# Mutating a nanobody against a BrnT family toxin

Target, a bacterial BrnT family toxin: MFPSEEFDWDAGNRNKNWDKHGVSDKEAEQVFTNIPLVTSKDVKHSTAEKRYKCLGQTQQGRLLFVSFTIRNNKIRVISARDQDKKERSMYGKEIKKTS

Starting nanobody, numbered sequentially along the chain: QVQLQESGGGLVQAGGSLRLSCAGSGRLSGLSPIAWFRQAPGKEREFVSSIRTSNDETVYRDSVKGRFTIARDNAANAVYLQMNSLKPEDTAVYYCAAYSLRELQNYWGQGTQVTVSS

In silico complex, binder last:
């Protein structure tokens, strides 16, 4: 089953990242529309449901970390926050690659 | 795995038009976003336009809004960038890029040169 670019927002995750990290739901969504995305499986947190980590940016250039899962072929954002120093360094190196 | 191939670049006078094409080898289905970037000599690669393939939602860099149009053709397995009212500042190598959430992978084309003479 292939995930679409639709997002799974409900009362359980809507506005949560604004309240915690000052990241709007729209900003979190933008990460998935701005190439490049540096994405990996979150093996540590992938117990009953596969989780992923993503480094990317918003349309205005804000560098975000987003953790998410896929539910019913939709992206469900779990956490979205500003990248830390290590993440910014990693993201910068990865966007310089050609393939 | 997807390979992206750009075409349609060339030399054009200011005020002219070009249409760039980005074709995929066989697996463009499920890629989103698909985007155009450009890189002028001595400058960083910059975003131009993108399209989200689930709903055809488009985004444009401010400096190209109203002049450039991104569109896709699923039957042709291609994405296009129609560039109108071209300016010397649009001179760059244009790259097609795409992301696969399934493969957790970004894909980049080789680029096509666009040169706008004054």
């Amino acid at each position: 089953m292939f995930p679409s670019e639709e997002f799974d927002w409900d009362a359980g995750n809507r506005n949560k990242n604004w309240d915690k990290h000052g990241v709007s739901d729209k900003e979190a969504e933008q990460v998935f529309t701005n190439i490049p995305l540096v994405t990996s499986k979150d093996v540590k947190h992938s117990t009953a449901e596969k989780r992923y980590k993503c480094l990317g940016q918003t349309q205005q250039g804000r560098l975000l970390f987003v953790s998410f899962t896929i539910r019913n072929n939709k992206i469900r954002v779990i956490s979205a926050r500003d990248q830390d120093k290590k993440e910014r360094s990693m993201y910068g190196k990865e966007i310089k690659k050609t393939s | 795995q997807v390979q992206l191939q750009e075409s349609g670049g060339g030399l054009v006078q200011a005020g002219g038009s070009l249409r760039l094409s980005c074709a995929g080898s066989g697996r463009l289905s499920g890629l989103s976003p698909i985007a155009w970037f450009r890189q002028a000599p001595g400058k960083e690669r910059e975003f131009v336009s993108s399209i989200r393939t689930s709903n055809d939602e488009t985004v444009y860099r401010d400096s190209v809004k109203g002049r450039f149009t991104i569109a896709r053709d699923n039957a042709a397995n291609a994405v296009y960038l129609q560039m109108n009212s071209l300016k010397p500042e649009d001179t760059a190598v244009y790259y097609c890029a795409a992301y696969s959430l399934r493969e957790l992978q970004n894909y980049w084309g080789q680029g096509t040169q666009v040169t706008v003479s004054s």

All structures and binding outcomes here were computed, and none was measured.

## CDR3 positions 101 and 104

The first design made the mutation Leu101Arg in the starting nanobody, which served as the reference. Leu101, in CDR3, had rested against the target's Pro3, Phe68, Ile70 and Ile75. Predicted affinity was essentially unchanged, and the reference stayed. The binder shifted its pose, with Arg101 touching target Phe2 and forming a salt bridge to Glu5. The new contacts probably just offset the lost hydrophobic packing.

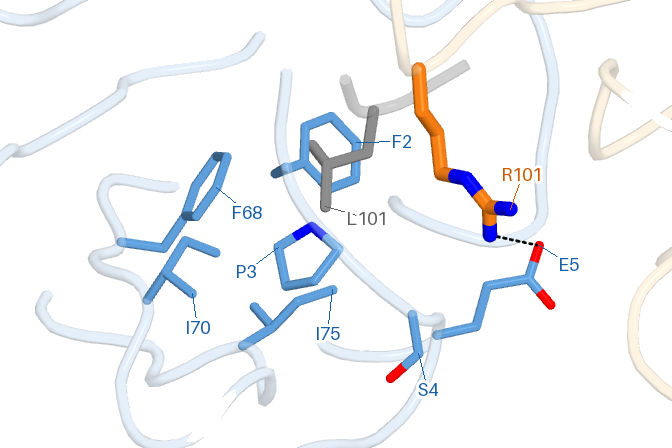
Leu101Arg near target Phe2, Pro3, Glu5 and Phe68, with the old side chain gray, the new one orange and target residues blue. Only one of the repeated predictions is pictured each time, with dashes for its possible hydrogen bonds; the text counts only contacts that most of the models share.

Next came Gly30Asp, Glu57Tyr, Leu101Phe and Leu104Phe together. Gly30 and Glu57 had made no lasting contact, Leu101 had occupied its hydrophobic patch, and Leu104 had lain against target Thr39, Ser40 and Tyr52. The result was a predicted gain, and this design became the reference. Phe104 kept the same partners, Phe101 met target Phe2, and Asp30 and Tyr57 stayed clear. Binder Phe47 reached target Gln59, Ser50 hydrogen-bonded to the target's Thr33 backbone, and Asn106 bonded to target Glu94. No single mutation could take the credit.

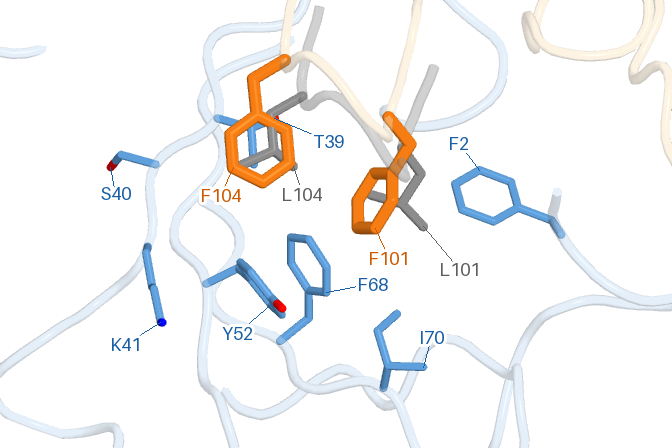
Leu101Phe and Leu104Phe near target Phe2, Thr39, Ser40, Tyr52 and Phe68.

## The target segment from Ile35 to Thr39

Tyr99Trp changed a CDR3 residue that had leaned on target Ile35 and Leu37 and hydrogen-bonded to Thr39. The calculation strongly disfavored it, and no reliable complex emerged. Tryptophan is bulkier and lacks tyrosine's hydroxyl, so it may have both crowded the site and lost the bond.

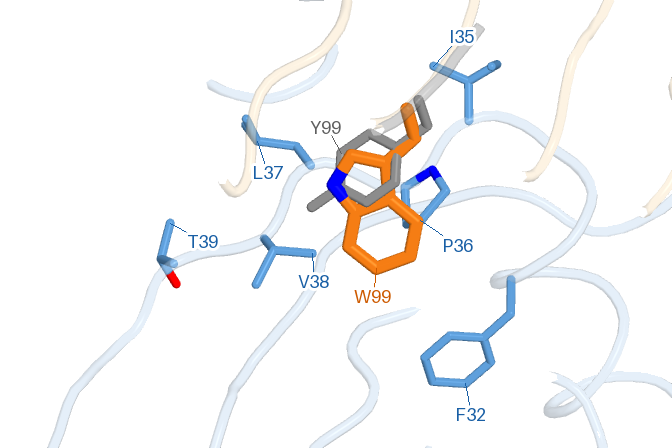
Tyr99Trp near target Ile35, Leu37 and Thr39.

Ala97Ile enlarged a residue at the base of CDR3 that had touched target Ile35. Predicted affinity fell sharply. Ile97 reached both Ile35 and Pro36, but binder Phe47, Phe104 and Trp108 lost hold of target Gln59, Ser40 and Ile35, respectively. The branched side chain probably acted as a wedge, adding contact locally while pushing other parts away.

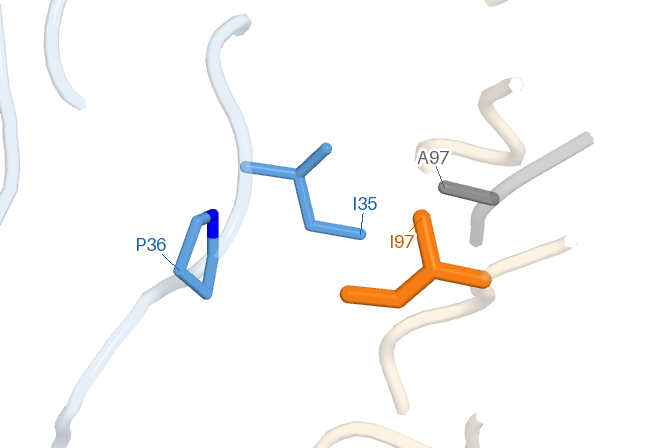
Ala97Ile beside target Ile35 and Pro36.

The next design combined Ser29Gly, Ser50Arg, Tyr99Trp and Asn106Ser. Ser29 had no steady partner, Ser50 had bonded to the target's Thr33 backbone, and Tyr99 had held Ile35, Leu37 and Thr39. Asn106 had touched target Pro36 and bonded to Glu94 and the Leu37 backbone. A large predicted loss followed, with no trustworthy pose. Tyr99Trp had done as much alone, so the other mutations could not be judged.

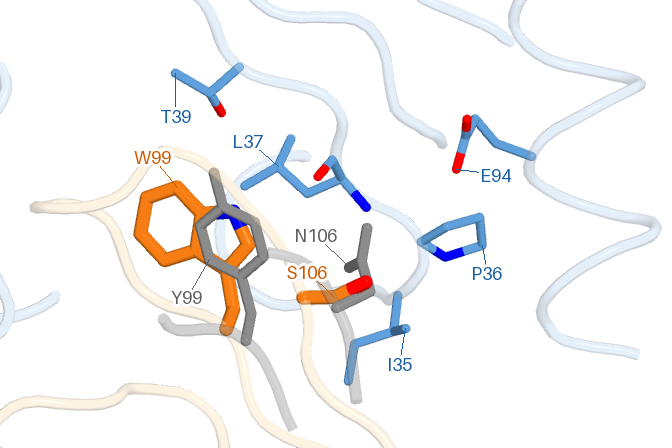
Tyr99Trp and Asn106Ser near target Ile35, Pro36, Leu37, Thr39 and Glu94.

Asn106Leu then changed only the residue linking the binder to target Pro36, Leu37 and Glu94. It was heavily disfavored by the calculation, which could not place the binder with confidence. Leucine is close to asparagine in size but its side chain cannot hydrogen-bond, which suggests that the amide's polar contacts were what mattered.

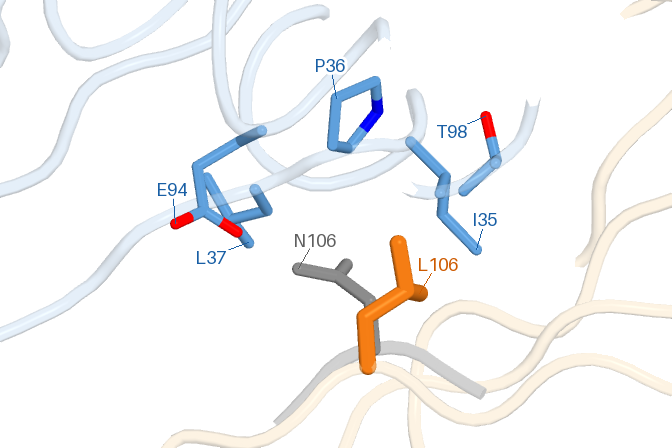
Asn106Leu near target Pro36, Leu37 and Glu94.

## Across the three CDR loops

Tyr57Glu, Phe101Leu and Phe104Leu restored three starting residues, alongside a new Gln105Lys. Tyr57 and Gln105 had lacked steady contacts, Phe101 had touched target Phe2, and Phe104 had covered Thr39, Ser40 and Tyr52. Predicted affinity fell. Leu101 met target Phe68, Leu104 missed Tyr52, and Glu57 and Lys105 found no partner. Binder Phe47 lost target Gln59, while Ser50 and Arg52 lost Thr33. The aromatic residues may have helped seat the binder, although their effects could not be separated from that of Lys105.

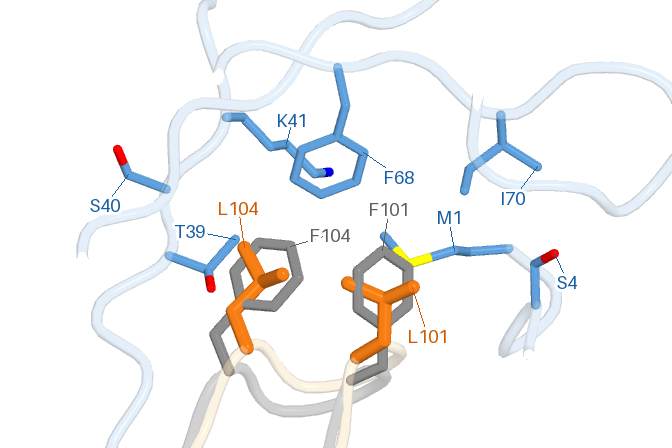
Phe101Leu and Phe104Leu near target Thr39, Ser40, Phe68 and Ile70.

Phe101Val shortened the side chain that had touched target Phe2. This brought a steep predicted loss and left the pose uncertain. Leucine, arginine and phenylalanine had all reached the target from here, so valine was probably too short, or its branch next to the backbone disturbed the loop.

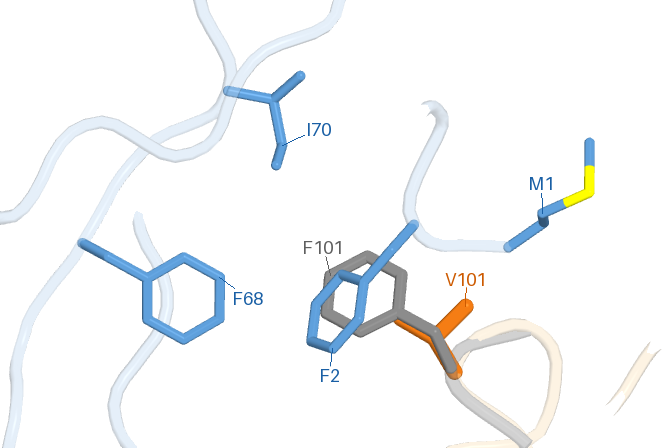
Phe101Val near target Phe2, Phe68 and Ile70.

In CDR2, Ser50Tyr replaced the serine bonded to the backbone of target Thr33. Predicted affinity dropped a long way, and no dependable complex was found. A serine bonding to the target's backbone must sit close to it, which likely left no room for a ring.

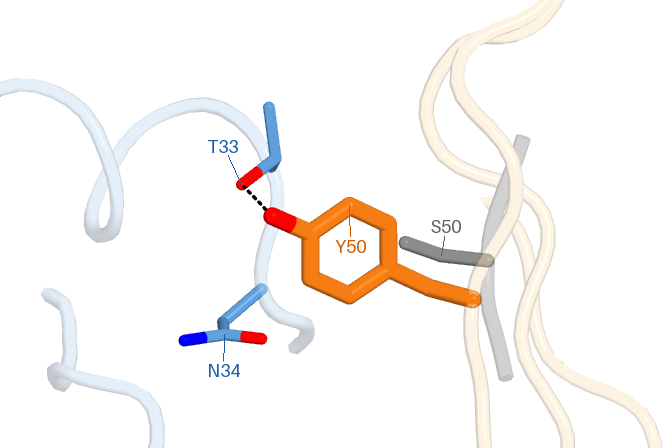
Ser50Tyr beside target Thr33 and Asn34.

Ser54Lys, Tyr99Asn, Phe101Leu and Phe104Leu came as a set. Ser54 had no stable contact, Tyr99 had gripped target Ile35, Leu37 and Thr39, Phe101 had met Phe2, and Phe104 had covered Thr39, Ser40 and Tyr52. The calculation strongly disfavored the set and gave no credible pose. The two leucines had allowed a pose before, so suspicion fell on losing the Tyr99 ring, though Lys54 could have contributed.

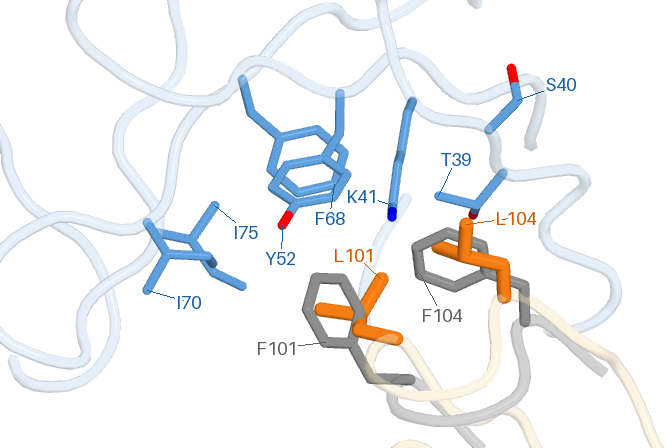
Phe104Leu and Phe101Leu near target Thr39, Ser40, Tyr52 and Phe68.

Pro33Tyr altered a CDR1 residue that had nestled against target Thr33 and Ile35. The predicted loss was large, and the binder's placement became unreliable. Proline is compact and stiffens a loop, and tyrosine probably gave up both the fit and the rigidity.

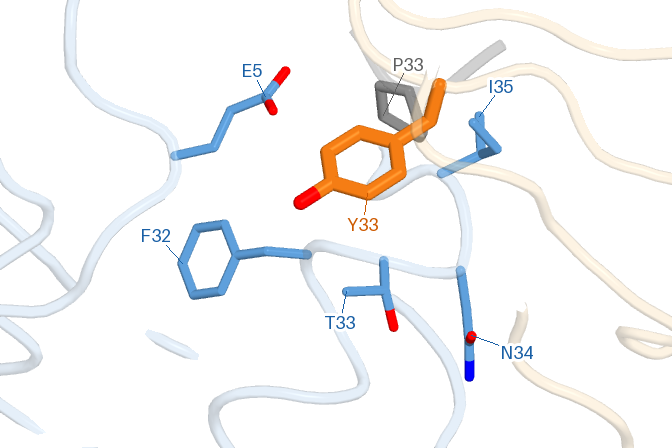
Pro33Tyr near target Phe32, Thr33 and Ile35.

Ala98Leu added bulk to a CDR3 residue that had only grazed target Ile35. Predicted affinity fell steeply. Leu98 still hardly reached Ile35, and binder Phe104 lost target Ser40. These small changes did not explain so large an effect, though leucine may have crowded the nanobody's own loop.

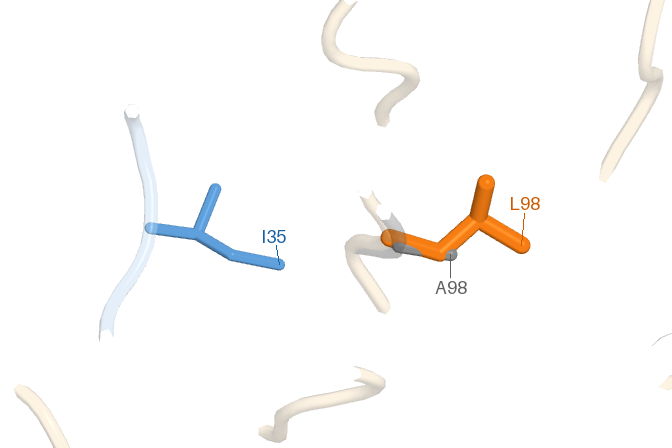
Ala98Leu beside target Ile35.

Another design joined Ser29Glu, Arg52Gln, Tyr99Arg and Phe104Leu. Ser29 had no regular partner, Arg52 had lain against target Phe7 and Thr33, Tyr99 against Ile35, Leu37 and Thr39, and Phe104 against Thr39, Ser40 and Tyr52. The outcome was a large predicted loss without a convincing pose. Every design replacing Tyr99 had fared this way, but the blame here could not be isolated.

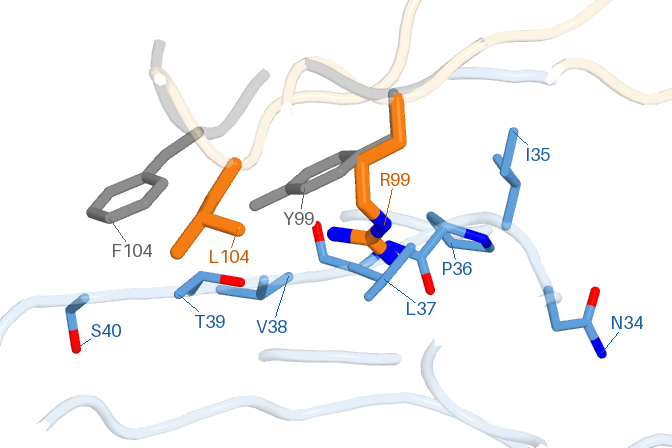
Phe104Leu and Tyr99Arg, laid onto the reference's pose, near target Ile35, Leu37, Thr39 and Ser40.

## The target's N-terminus and the patch around Phe32

Phe101Trp enlarged the CDR3 ring that had touched only target Phe2. Predicted affinity rose sharply, and this design became the reference. Trp101 lay against target Pro3, Phe32, Leu37, Thr39 and Phe68. Its broad indole apparently spanned a largely hydrophobic hollow that the other side chains tried here had not filled.

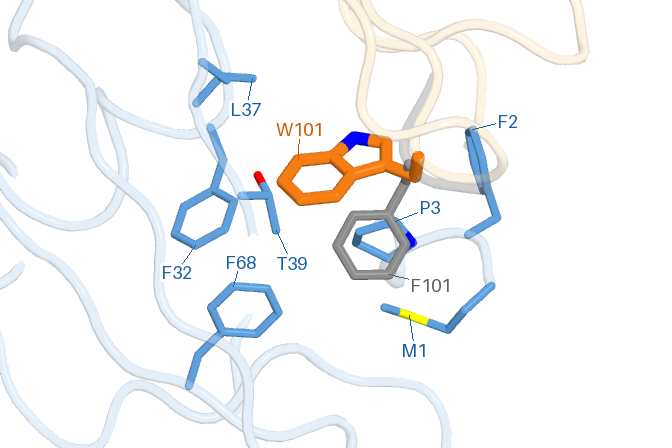
Phe101Trp among target Phe2, Pro3, Phe32, Leu37, Thr39 and Phe68.

Ser32Asp placed a negative charge in CDR1, where serine had just brushed target Phe2. The calculation favored it, and it was carried forward as the reference. Asp32 rested on target Pro3, while binder Arg52 lost a hydrogen bond to the target's Glu5 backbone. No salt bridge appeared, and the contacts offered no clear explanation.

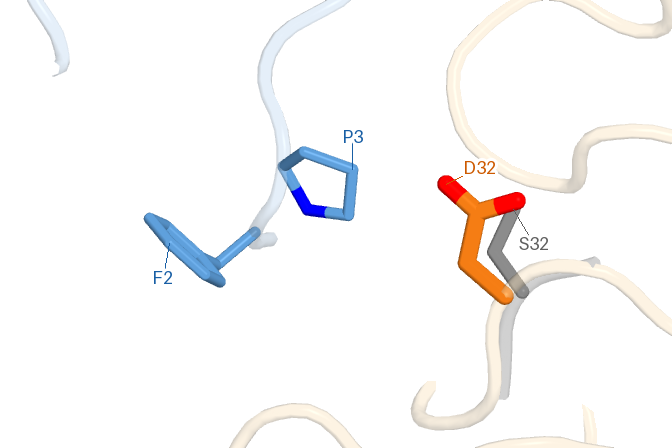
Ser32Asp beside target Phe2 and Pro3.

Trp101Phe restored the smaller ring where tryptophan had been touching target Phe2, Pro3, Phe32, Leu37, Thr39 and Phe68. A predicted loss resulted. Phe101 kept only Phe2, and binder Phe104 slipped off target Ser40. This reversal supported the idea that the indole's reach mattered, even with Asp32 present.

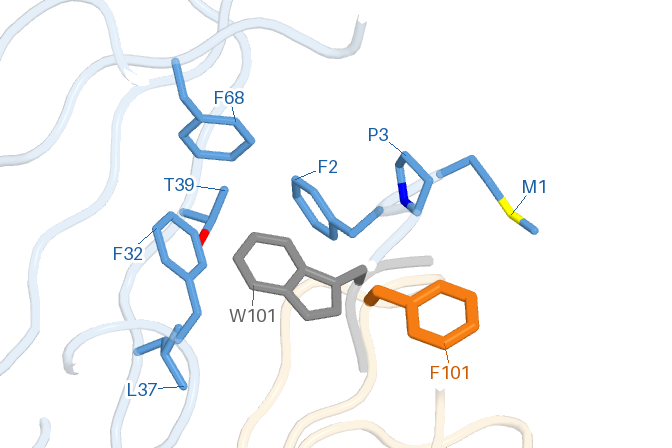
Trp101Phe among target Phe2, Pro3, Phe32, Leu37, Thr39 and Phe68.

Pro33Lys put a long, charged side chain where proline had fitted against target Phe32, Thr33 and Ile35. It was strongly disfavored by the calculation. Lys33 kept Thr33 and Ile35 and bonded to the Phe32 backbone, and both it and binder Arg52 formed salt bridges with target Glu5. However, binder Phe47 lost target Asn34 and Gln59, and Ser50 lost its bond to Thr33. Exposed salt bridges are often worth little, and these evidently did not repay the disturbed fit.

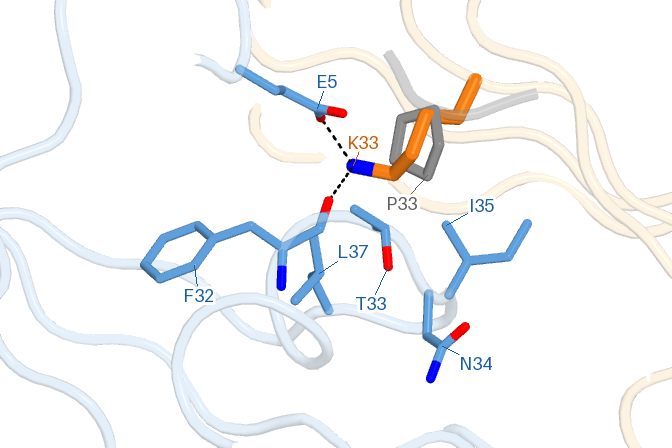
Pro33Lys near target Glu5, Phe32, Thr33 and Ile35.

Pro33Ser swapped the same proline, with its contacts to target Phe32, Thr33 and Ile35, for a small polar residue. Predicted affinity fell a long way. Ser33 touched Ile35 and bonded to the Thr33 backbone, and binder Arg45 and Ser54 gained hydrogen bonds, but the same Phe47 and Ser50 contacts vanished. With aromatic, charged and small replacements all disfavored, proline's own shape and stiffness seemed the likely requirement.

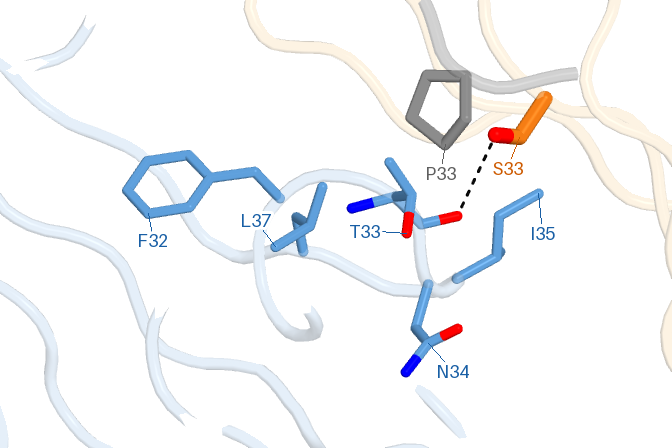
Pro33Ser near target Phe32, Thr33 and Ile35.

Ala98Leu was then made in the reference carrying Trp101 and Asp32, where alanine still only skimmed target Ile35. It gave a large predicted loss. Leu98 gained no real contact, and although binder Leu31 reached target Met1 and Glu5, Phe47 lost Asn34 and Gln59 and Ser50 lost Thr33. The extra bulk probably changed how the binder sat rather than striking the target directly.

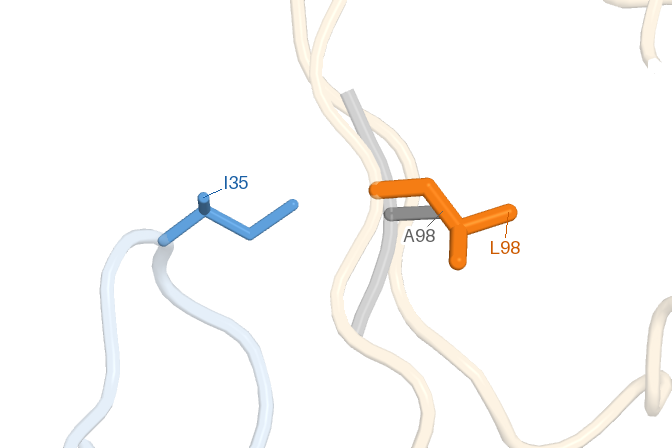
Ala98Leu next to target Ile35.

## The whole interface

The best design was the reference established by Ser32Asp. It differed from the start by Gly30Asp, Ser32Asp, Glu57Tyr, Leu101Trp and Leu104Phe, and showed a large predicted gain with a confidently modelled interface.

Its sequence: QVQLQESGGGLVQAGGSLRLSCAGSGRLSDLDPIAWFRQAPGKEREFVSSIRTSNDYTVYRDSVKGRFTIARDNAANAVYLQMNSLKPEDTAVYYCAAYSWREFQNYWGQGTQVTVSS

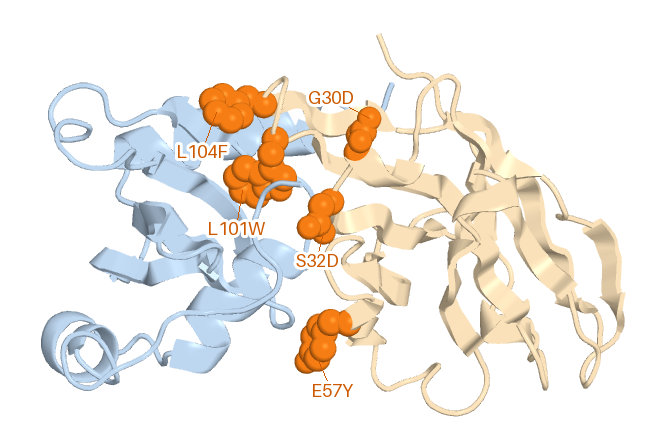
The whole final complex, with the target pale blue, the binder pale orange and side chains that differ from the start as orange spheres.

The predictions favored an interface carried by CDR3. Position 101 did best with tryptophan, broad enough to link the target's N-terminus with Phe32, Leu37, Thr39 and Phe68. Position 99 called for tyrosine, touching target Leu37 and bonding to Thr39, and position 106 for asparagine, bonding to Glu94 and the Leu37 backbone. Phenylalanine suited position 104, over target Thr39 to Lys41 and Tyr52, although it was never tested alone. In CDR1, aspartate was preferred to serine at position 32.

Around target Thr33 and Ile35, the predictions favored compact binder residues: Pro33, Ser50, Ala97 and Ala98, with framework Phe37, Phe47 and Trp108 completing the surface. They argued against added bulk at those compact positions, replacing Pro33 or Tyr99, a short side chain at 101 and a nonpolar one at 106. New salt bridges or hydrogen bonds did not make up for losing the contacts of binder Phe47 and Ser50.